Mutating a minibinder against a HIT family protein

The target is a HIT family protein, with this sequence: MSFHLNERLAAGGFDFGTLGICRVLLKDNAVFPWFLLVPEVDAHITELHQLDSNDYTSVSFTIRQISNFVDSHFNPDKLNVAAIGNIVPQLHIHIVARSSSDPAWPGVVWGCPQKRNYNKEETLAIHEAYLQSLT

The starting minibinder has this sequence: PSSEIREVIEKIERQLAEMEEALKDPAKDKEFDRLFQEILASLKELKALNKAAGNDPEVEKIIKELSATLIAIQRKYVIERFMN

Predicted starting complex, target first:
């Protein structure tokens, strides 16, 4: 059994490596600090409840770890945490930092037309902060 | 430092060298990711061992150097694989 990261998820962001059983991606949209967690599991597992107990516990712990980092680094007003697989069915969890001043507030970020790609320096700084949060 | 502390330091140093070699070959990216996770766990163990031994400042300096090396290798990996 092997894991293959979906091409749309890979192309849409920056791969920060693994944490626990999850691939950690930063979505390339600086308007909303937005992480994706992709559990490295068999392709037929597409929903959280299909994970066995150990994997579910591991994924849940990683959601908490990334949420703590996002909260600490970006200082948002809220986090939005969701698993939405209507277009990309591969199991992935969104963790999105939200502010009352962001352009989608109080709605959801899905469908929001505002987008800004990160420059290289911004992405590297976020990655450095992420790594330091782990060590 | 104790023989246990020295053994963990030496293990981390070997794994960092392996990680840097694995960086050179994208076919070894899974090995790279595994080494990253193992070194993180070993650094946590080393910090706990040093705390139990009275927080030897020489060991604290080594922990900081190993952590900085790990971060530098991971940073280079991300640049070379995902941002170029």
């Amino acid at each position: 059994m092997s894991f293959h990261l979906n091409e749309r998820l890979a192309a849409g962001g920056f791969d920060f490596g693994t944490l626990g059983i999850c691939r950690v991606l930063l979505k390339d949209n600086a308007v909303f600090p937005w992480f994706l967690l992709v559990p490295e599991v068999d392709a037929h597992i597409t929903e959280l409840h299909q994970l066995d107990s150990n994997d579910y516990t591991s994924v849940s712990f990683t959601i908490r770890q990334i949420s703590n980092f996002v909260d600490s680094h970006f200082n948002p007003d809220k986090l939005n945490v969701a698993a939405i697989g209507n277009i990309v069915p591969q199991l992935h969890i969104h963790i999105v930092a939200r502010s009352s001043s962001d352009p989608a507030w109080p709605g959801v970020v899905w469908g929001c037309p505002q987008k800004r790609n990160y420059n290289k320096e911004e992405t590297l700084a976020i990655h450095e902060a992420y790594l330091q949060s782990l060590t | 430092p104790s023989s246990e502390i020295r053994e963990v330091i030496e293990k981390i140093e070997r794994q960092l060298a392996e990680m840097e070699e694995a960086l050179k070959d994208p076919a070894k990216d899974k090995e790279f990711d595994r080494l990253f996770q193992e070194i993180l766990a070993s650094l946590k163990e080393l910090k706990a061992l040093n705390k139990a031994a009275g927080n030897d400042p020489e060991v604290e300096k080594i922990i900081k150097e190993l952590s900085a090396t790990l971060i530098a290798i991971q940073r280079k990996y991300v640049i070379e694989r995902f941002m170029n």

All structures and effects described here come from computational predictions of the complex, and none has been measured.

With L40Y applied to the binder, binding to the target is presumably much reduced. In the starting design, L40 sits on helix 2 and packs against target L134. The tyrosine variant cannot be placed reliably on the target, so its contacts are unknown, but a bulky ring with a hydroxyl may fit poorly against this leucine.

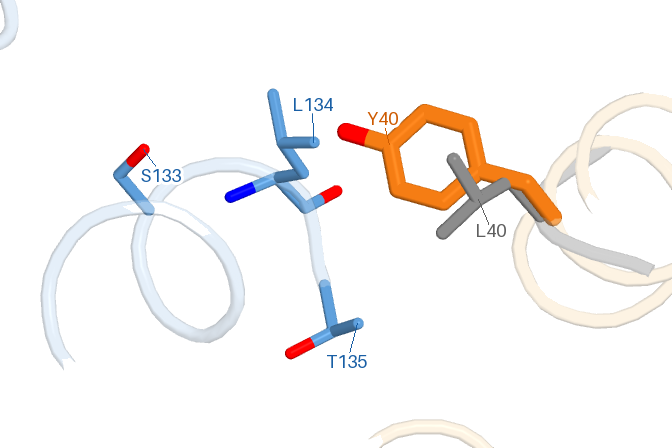
L40Y, laid onto the starting design's pose near target L134 and T135, with the old side chain in gray, the new one in orange and target residues in blue. Only one of the repeated predictions is pictured each time, with dashes for its possible hydrogen bonds; the discussion ignores those that don't recur across predictions.

The Q37Y variant's engagement with the target likely fades sharply. Q37, also on helix 2, hydrogen bonds to the backbone of target T18. Tyrosine replaces its flexible amide with a rigid ring that probably cannot reproduce this bond, and no dependable binding arrangement emerges.

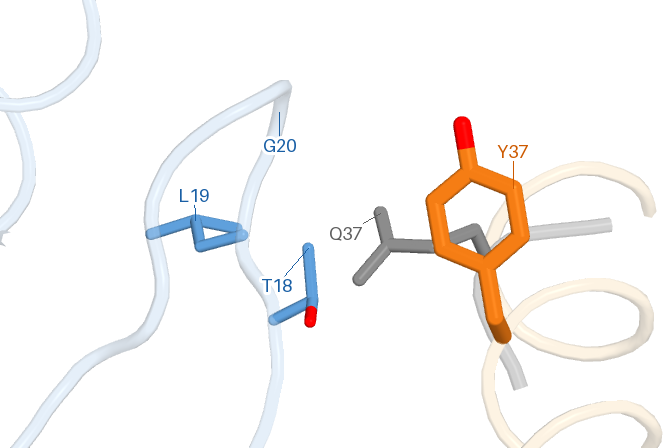
Q37Y beside target T18, L19 and G20.

Applied to this binder, Q74T is predicted to be roughly neutral for binding the target. Q74 on helix 3 packs against target L131, and threonine keeps that contact, while binder S67 picks up one with target T135. A shorter, uncharged polar side chain seems adequate here, but it offers no clear gain, so the starting design remains the current lead.

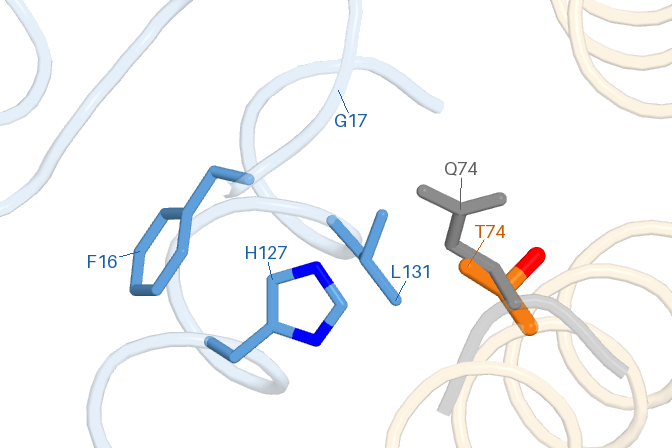
Q74T with target F16, H127 and L131.

With Q74L applied, binding is presumably far weaker. Leucine looks like a natural partner for target L131, yet the prediction no longer settles on a pose. Since glutamine and threonine both carry polar groups, the position may need some polarity despite its hydrophobic neighbor.

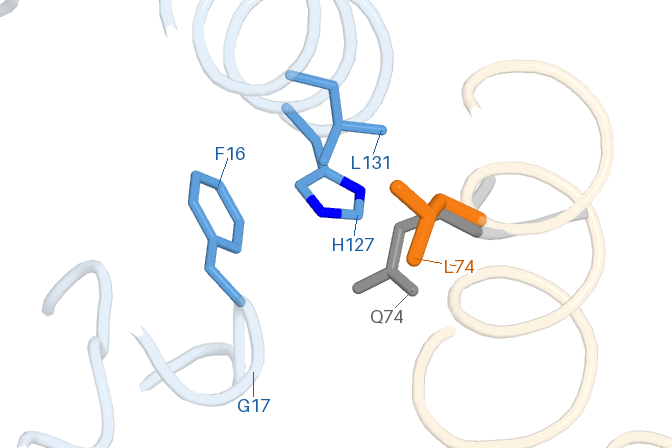
Q74L near target F16, H127 and L131.

The L40M variant's engagement likely weakens. Methionine is hydrophobic like the leucine that rests on target L134, but it is longer and more flexible. The modelled complex is uncertain, which suggests that hydrophobicity alone does not preserve this contact.

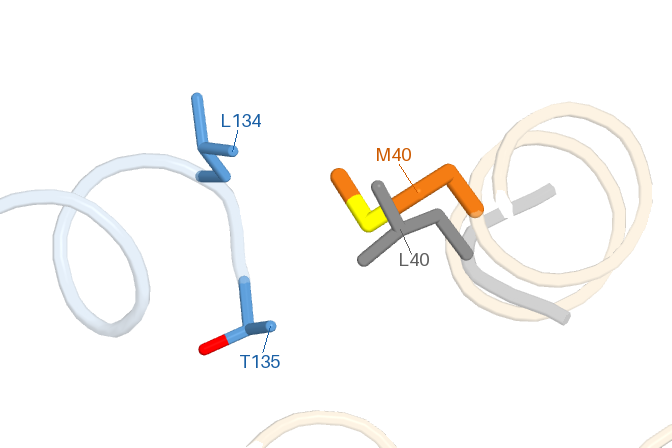
L40M next to target L134 and T135.

Applied to this binder, R75Y is predicted to be strongly detrimental to binding. R75 on helix 3 only grazes target E128 and L131, and the tyrosine variant has no trustworthy pose. Such light contacts do not explain so large an effect, although removing a positive charge near E128 may contribute.

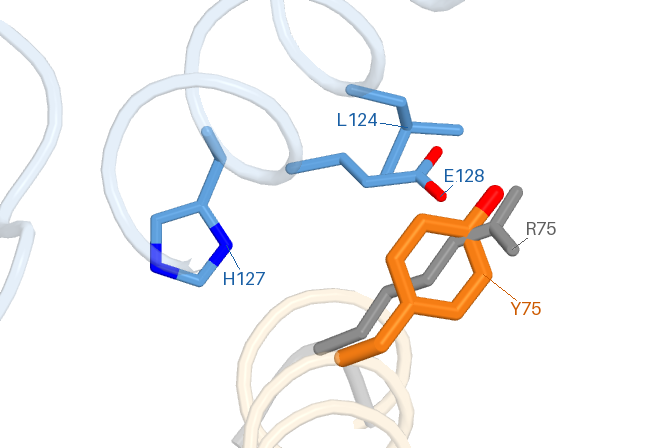
R75Y with target L124, H127 and E128.

With M83T applied, binding is presumably reduced. M83 lies in the loop at the binder's C-terminal end and packs against target T123 and L124. The variant's position on the target is unresolved, and threonine may simply be too short and polar to cover that patch.

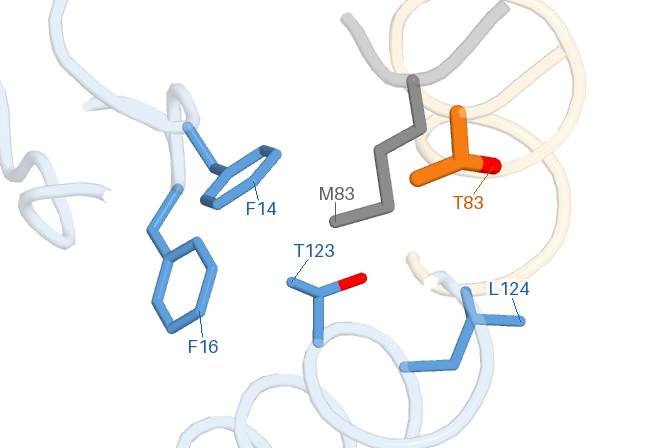
M83T among target F14, F16, T123 and L124.

The F36Y variant's engagement likely drops steeply. F36 on helix 2 lies against target L131 and L134, and with tyrosine the docking becomes unreliable. The only addition is a hydroxyl, which is plausibly costly to bury among leucine side chains that cannot hydrogen bond to it.

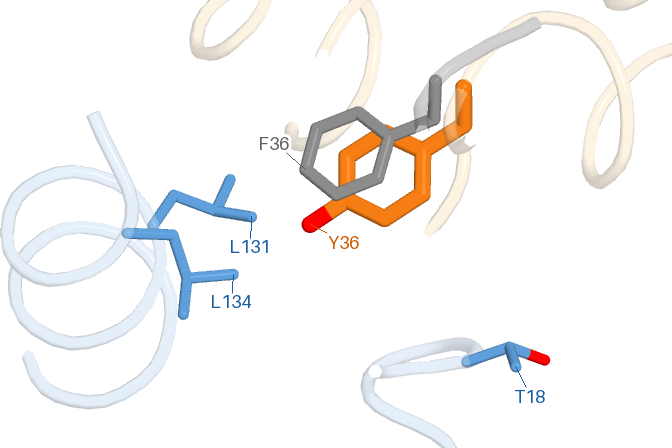
F36Y near target T18, L131 and L134.

Applied to this binder, Q37F is predicted to be very harmful to binding. The phenylalanine side chain cannot replace glutamine's hydrogen bond to the backbone of target T18, and again no convincing complex forms. Both aromatic residues fare badly, pointing to the ring or the missing amide as the likely cause.

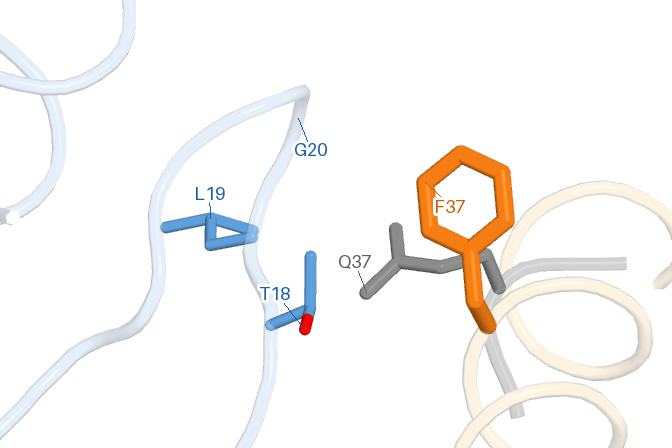
Q37F beside target T18, L19 and G20.

With Q74F applied, binding is presumably greatly diminished. A large nonpolar ring replaces the glutamine that meets target L131, and the binder's placement becomes doubtful. Together with Q74L, this argues against making the position more hydrophobic.

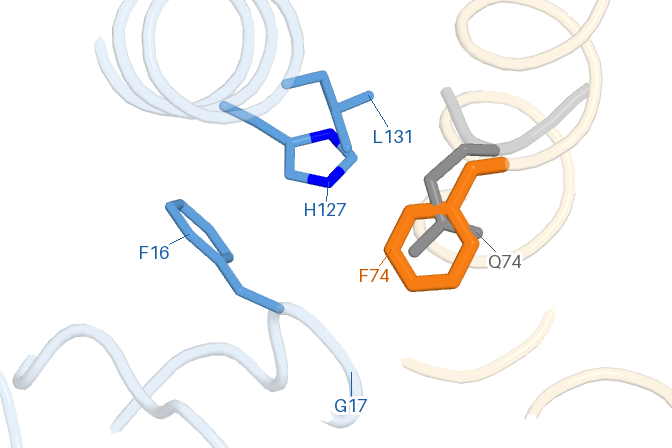
Q74F with target F16, H127 and L131.

The R75E variant's engagement likely declines. The mutation reverses the charge beside target E128, so repulsion is a reasonable guess, though there is no firm pose to check. Tyrosine is predicted to do even more harm without being charged, so repulsion cannot be the whole story at this position.

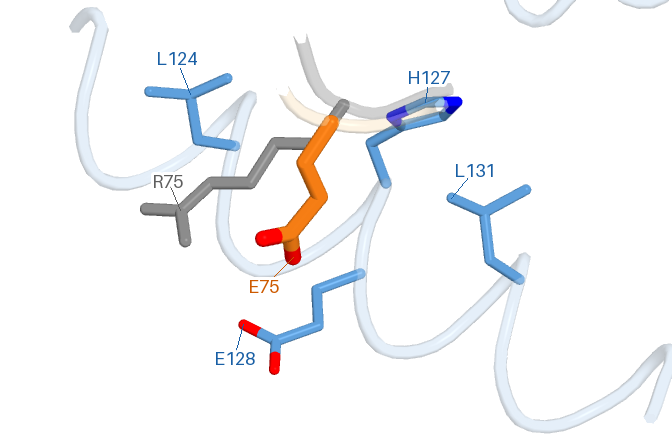
R75E near target L124, H127, E128 and L131.

Applied to this binder, L40V is predicted to be detrimental to binding. Valine is shorter than leucine and may fall short of target L134, although its contacts cannot be read with confidence. With larger, more flexible and smaller replacements all losing ground, leucine's particular shape appears to matter.

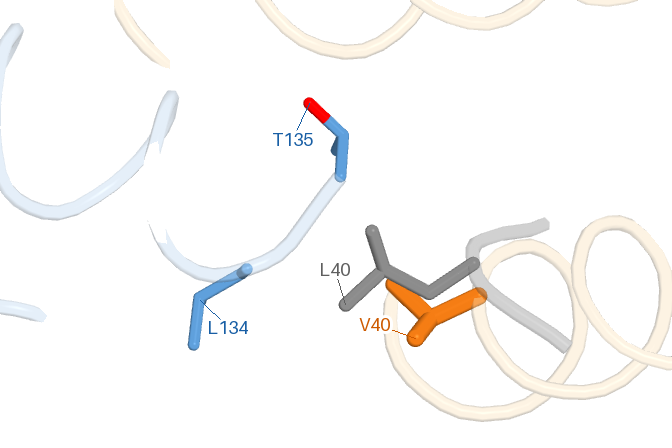
L40V next to target L134 and T135.

With D33E applied, binding is presumably much enhanced. D33 on helix 2 packs against target T18 and forms a salt bridge with target R23. Glutamate keeps the bridge but gives up that packing, and it comes close to the like charge of target E40.

Contacts also shift elsewhere. Binder R75 now packs against target H127 and L131, and binder S67 against target T135, while binder F36 leaves target L131 and binder M83 leaves target L124. The extra methylene may let the salt bridge hold while helix 3 settles more favorably. This variant becomes the current lead, and the following mutations are made on it.

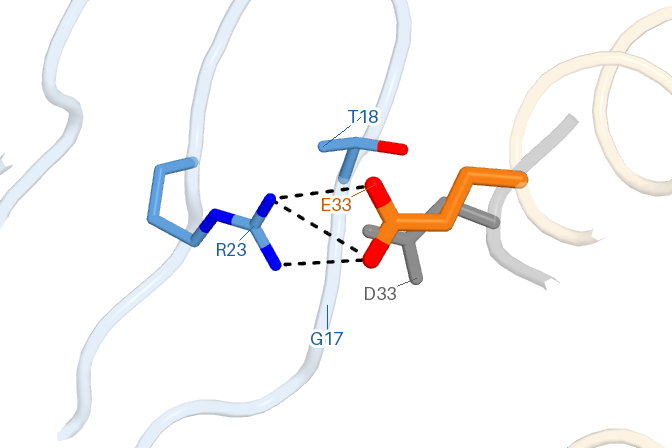
D33E with target G17, T18 and R23.

The Q74E variant's engagement likely falls far below that of the current lead. Glutamate still packs against target L131, but binder R75 loses its hold on target H127 and L131, and binder V78 loses contact with target F16. Glutamate is nearly the same shape as glutamine, so the negative charge is the probable culprit in this largely nonpolar setting.

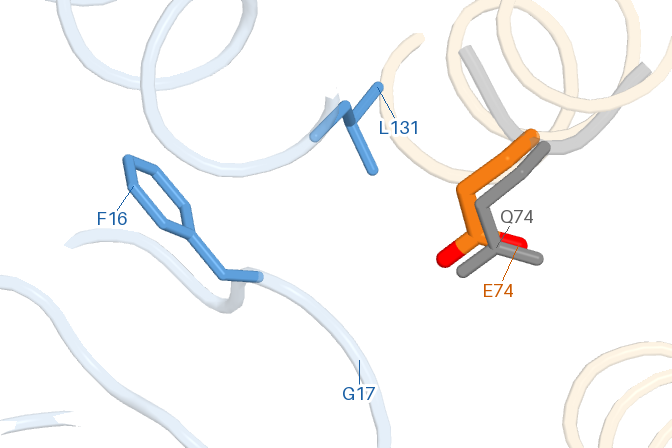
Q74E near target F16, G17 and L131.

Applied to the current lead, E33Q is predicted to be strongly detrimental to binding. Removing the charge ends the salt bridge with target R23, and glutamine instead hydrogen bonds to the backbone of target T18. Binder F36 and M83 regain their earlier contacts with target L131 and L124, but the same R75 and V78 packing is lost as in Q74E. Length alone is apparently not enough, and the bridge seems worth more than relief from repulsion by target E40.

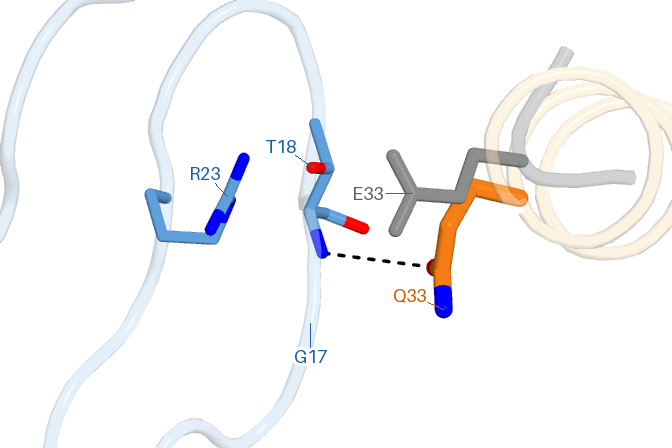
E33Q with target G17, T18 and R23.

With F82R applied, binding is presumably much weaker. F82 on helix 3 packs against target D15. Arginine keeps this packing and adds a salt bridge to D15, but it also brings a positive charge near target R23. Binder E33 trades its bridge to R23 for a hydrogen bond to target T18, and binder R75 comes away from target H127 and L131. The new charge pair seems to cost a more valuable one, which shows why the neighbors of a charged partner also need checking.

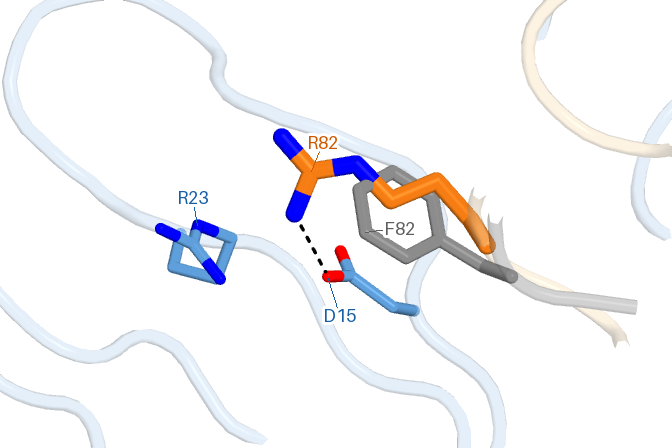
F82R beside target D15 and R23.

The Q37N variant's engagement likely strengthens. In the current lead, Q37 hydrogen bonds to the backbone of target T18 and G20 and packs against target L19. Asparagine keeps the G20 bond and the L19 packing, and still hydrogen bonds to T18. Binder E33 now packs against and hydrogen bonds to T18 too, and is no longer close to target E40. The shorter amide probably fits this stretch more snugly while keeping the chemistry that the aromatic residues lack. This mutation is carried forward.

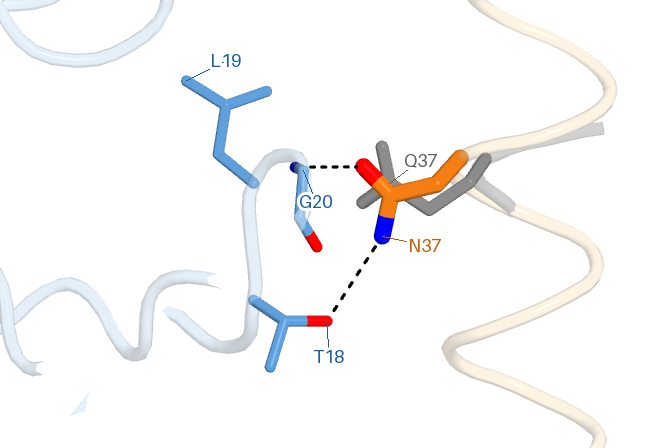
Q37N with target T18, L19 and G20.

The best design overall combines D33E and Q37N. It has a confidently modelled interface and is predicted to bind far better than the starting design.

Its sequence is: PSSEIREVIEKIERQLAEMEEALKDPAKDKEFERLFNEILASLKELKALNKAAGNDPEVEKIIKELSATLIAIQRKYVIERFMN

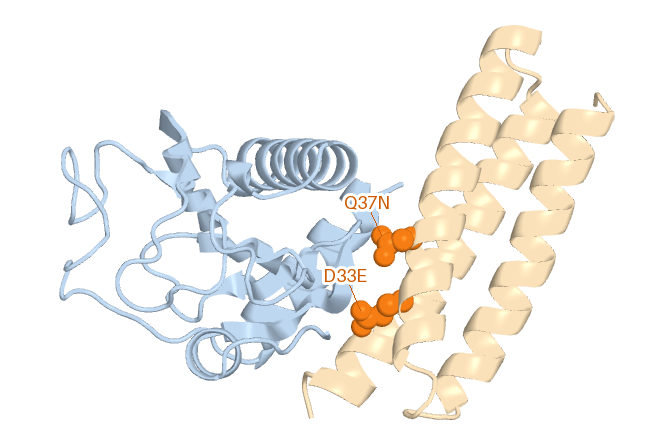
The whole final complex, with the target in pale blue, the binder in pale orange and the side chains that differ from the start as orange spheres.

Against target T18 through R23, the predictions favor polar side chains of well-matched length. Binder position 33 does best as glutamate, which pairs with R23, and position 37 as asparagine, which hydrogen bonds to T18 and the G20 backbone. They disfavor neutralizing position 33, putting an aromatic ring at 37, or bringing arginine near R23 from position 82, where phenylalanine is preferred.

Along the target's C-terminal helix, the predictions favor close packing by particular shapes. Binder F36 and L40 meet target L134, and binder M83 covers target F16, T123 and H127; none of the replacements tried at these positions is tolerated. Binder position 74 suits an uncharged polar residue, glutamine or threonine, against target L131. Binder position 75 suits arginine, which in the final model packs on target H127 and L131 and forms a salt bridge with target E128. Binder K47, S67, I71, V78 and I79 complete the interface but are untested. On this face, the predictions advise against adding aromatic bulk, shortening the hydrophobic side chains, making position 74 nonpolar, or placing a negative charge at 74 or 75.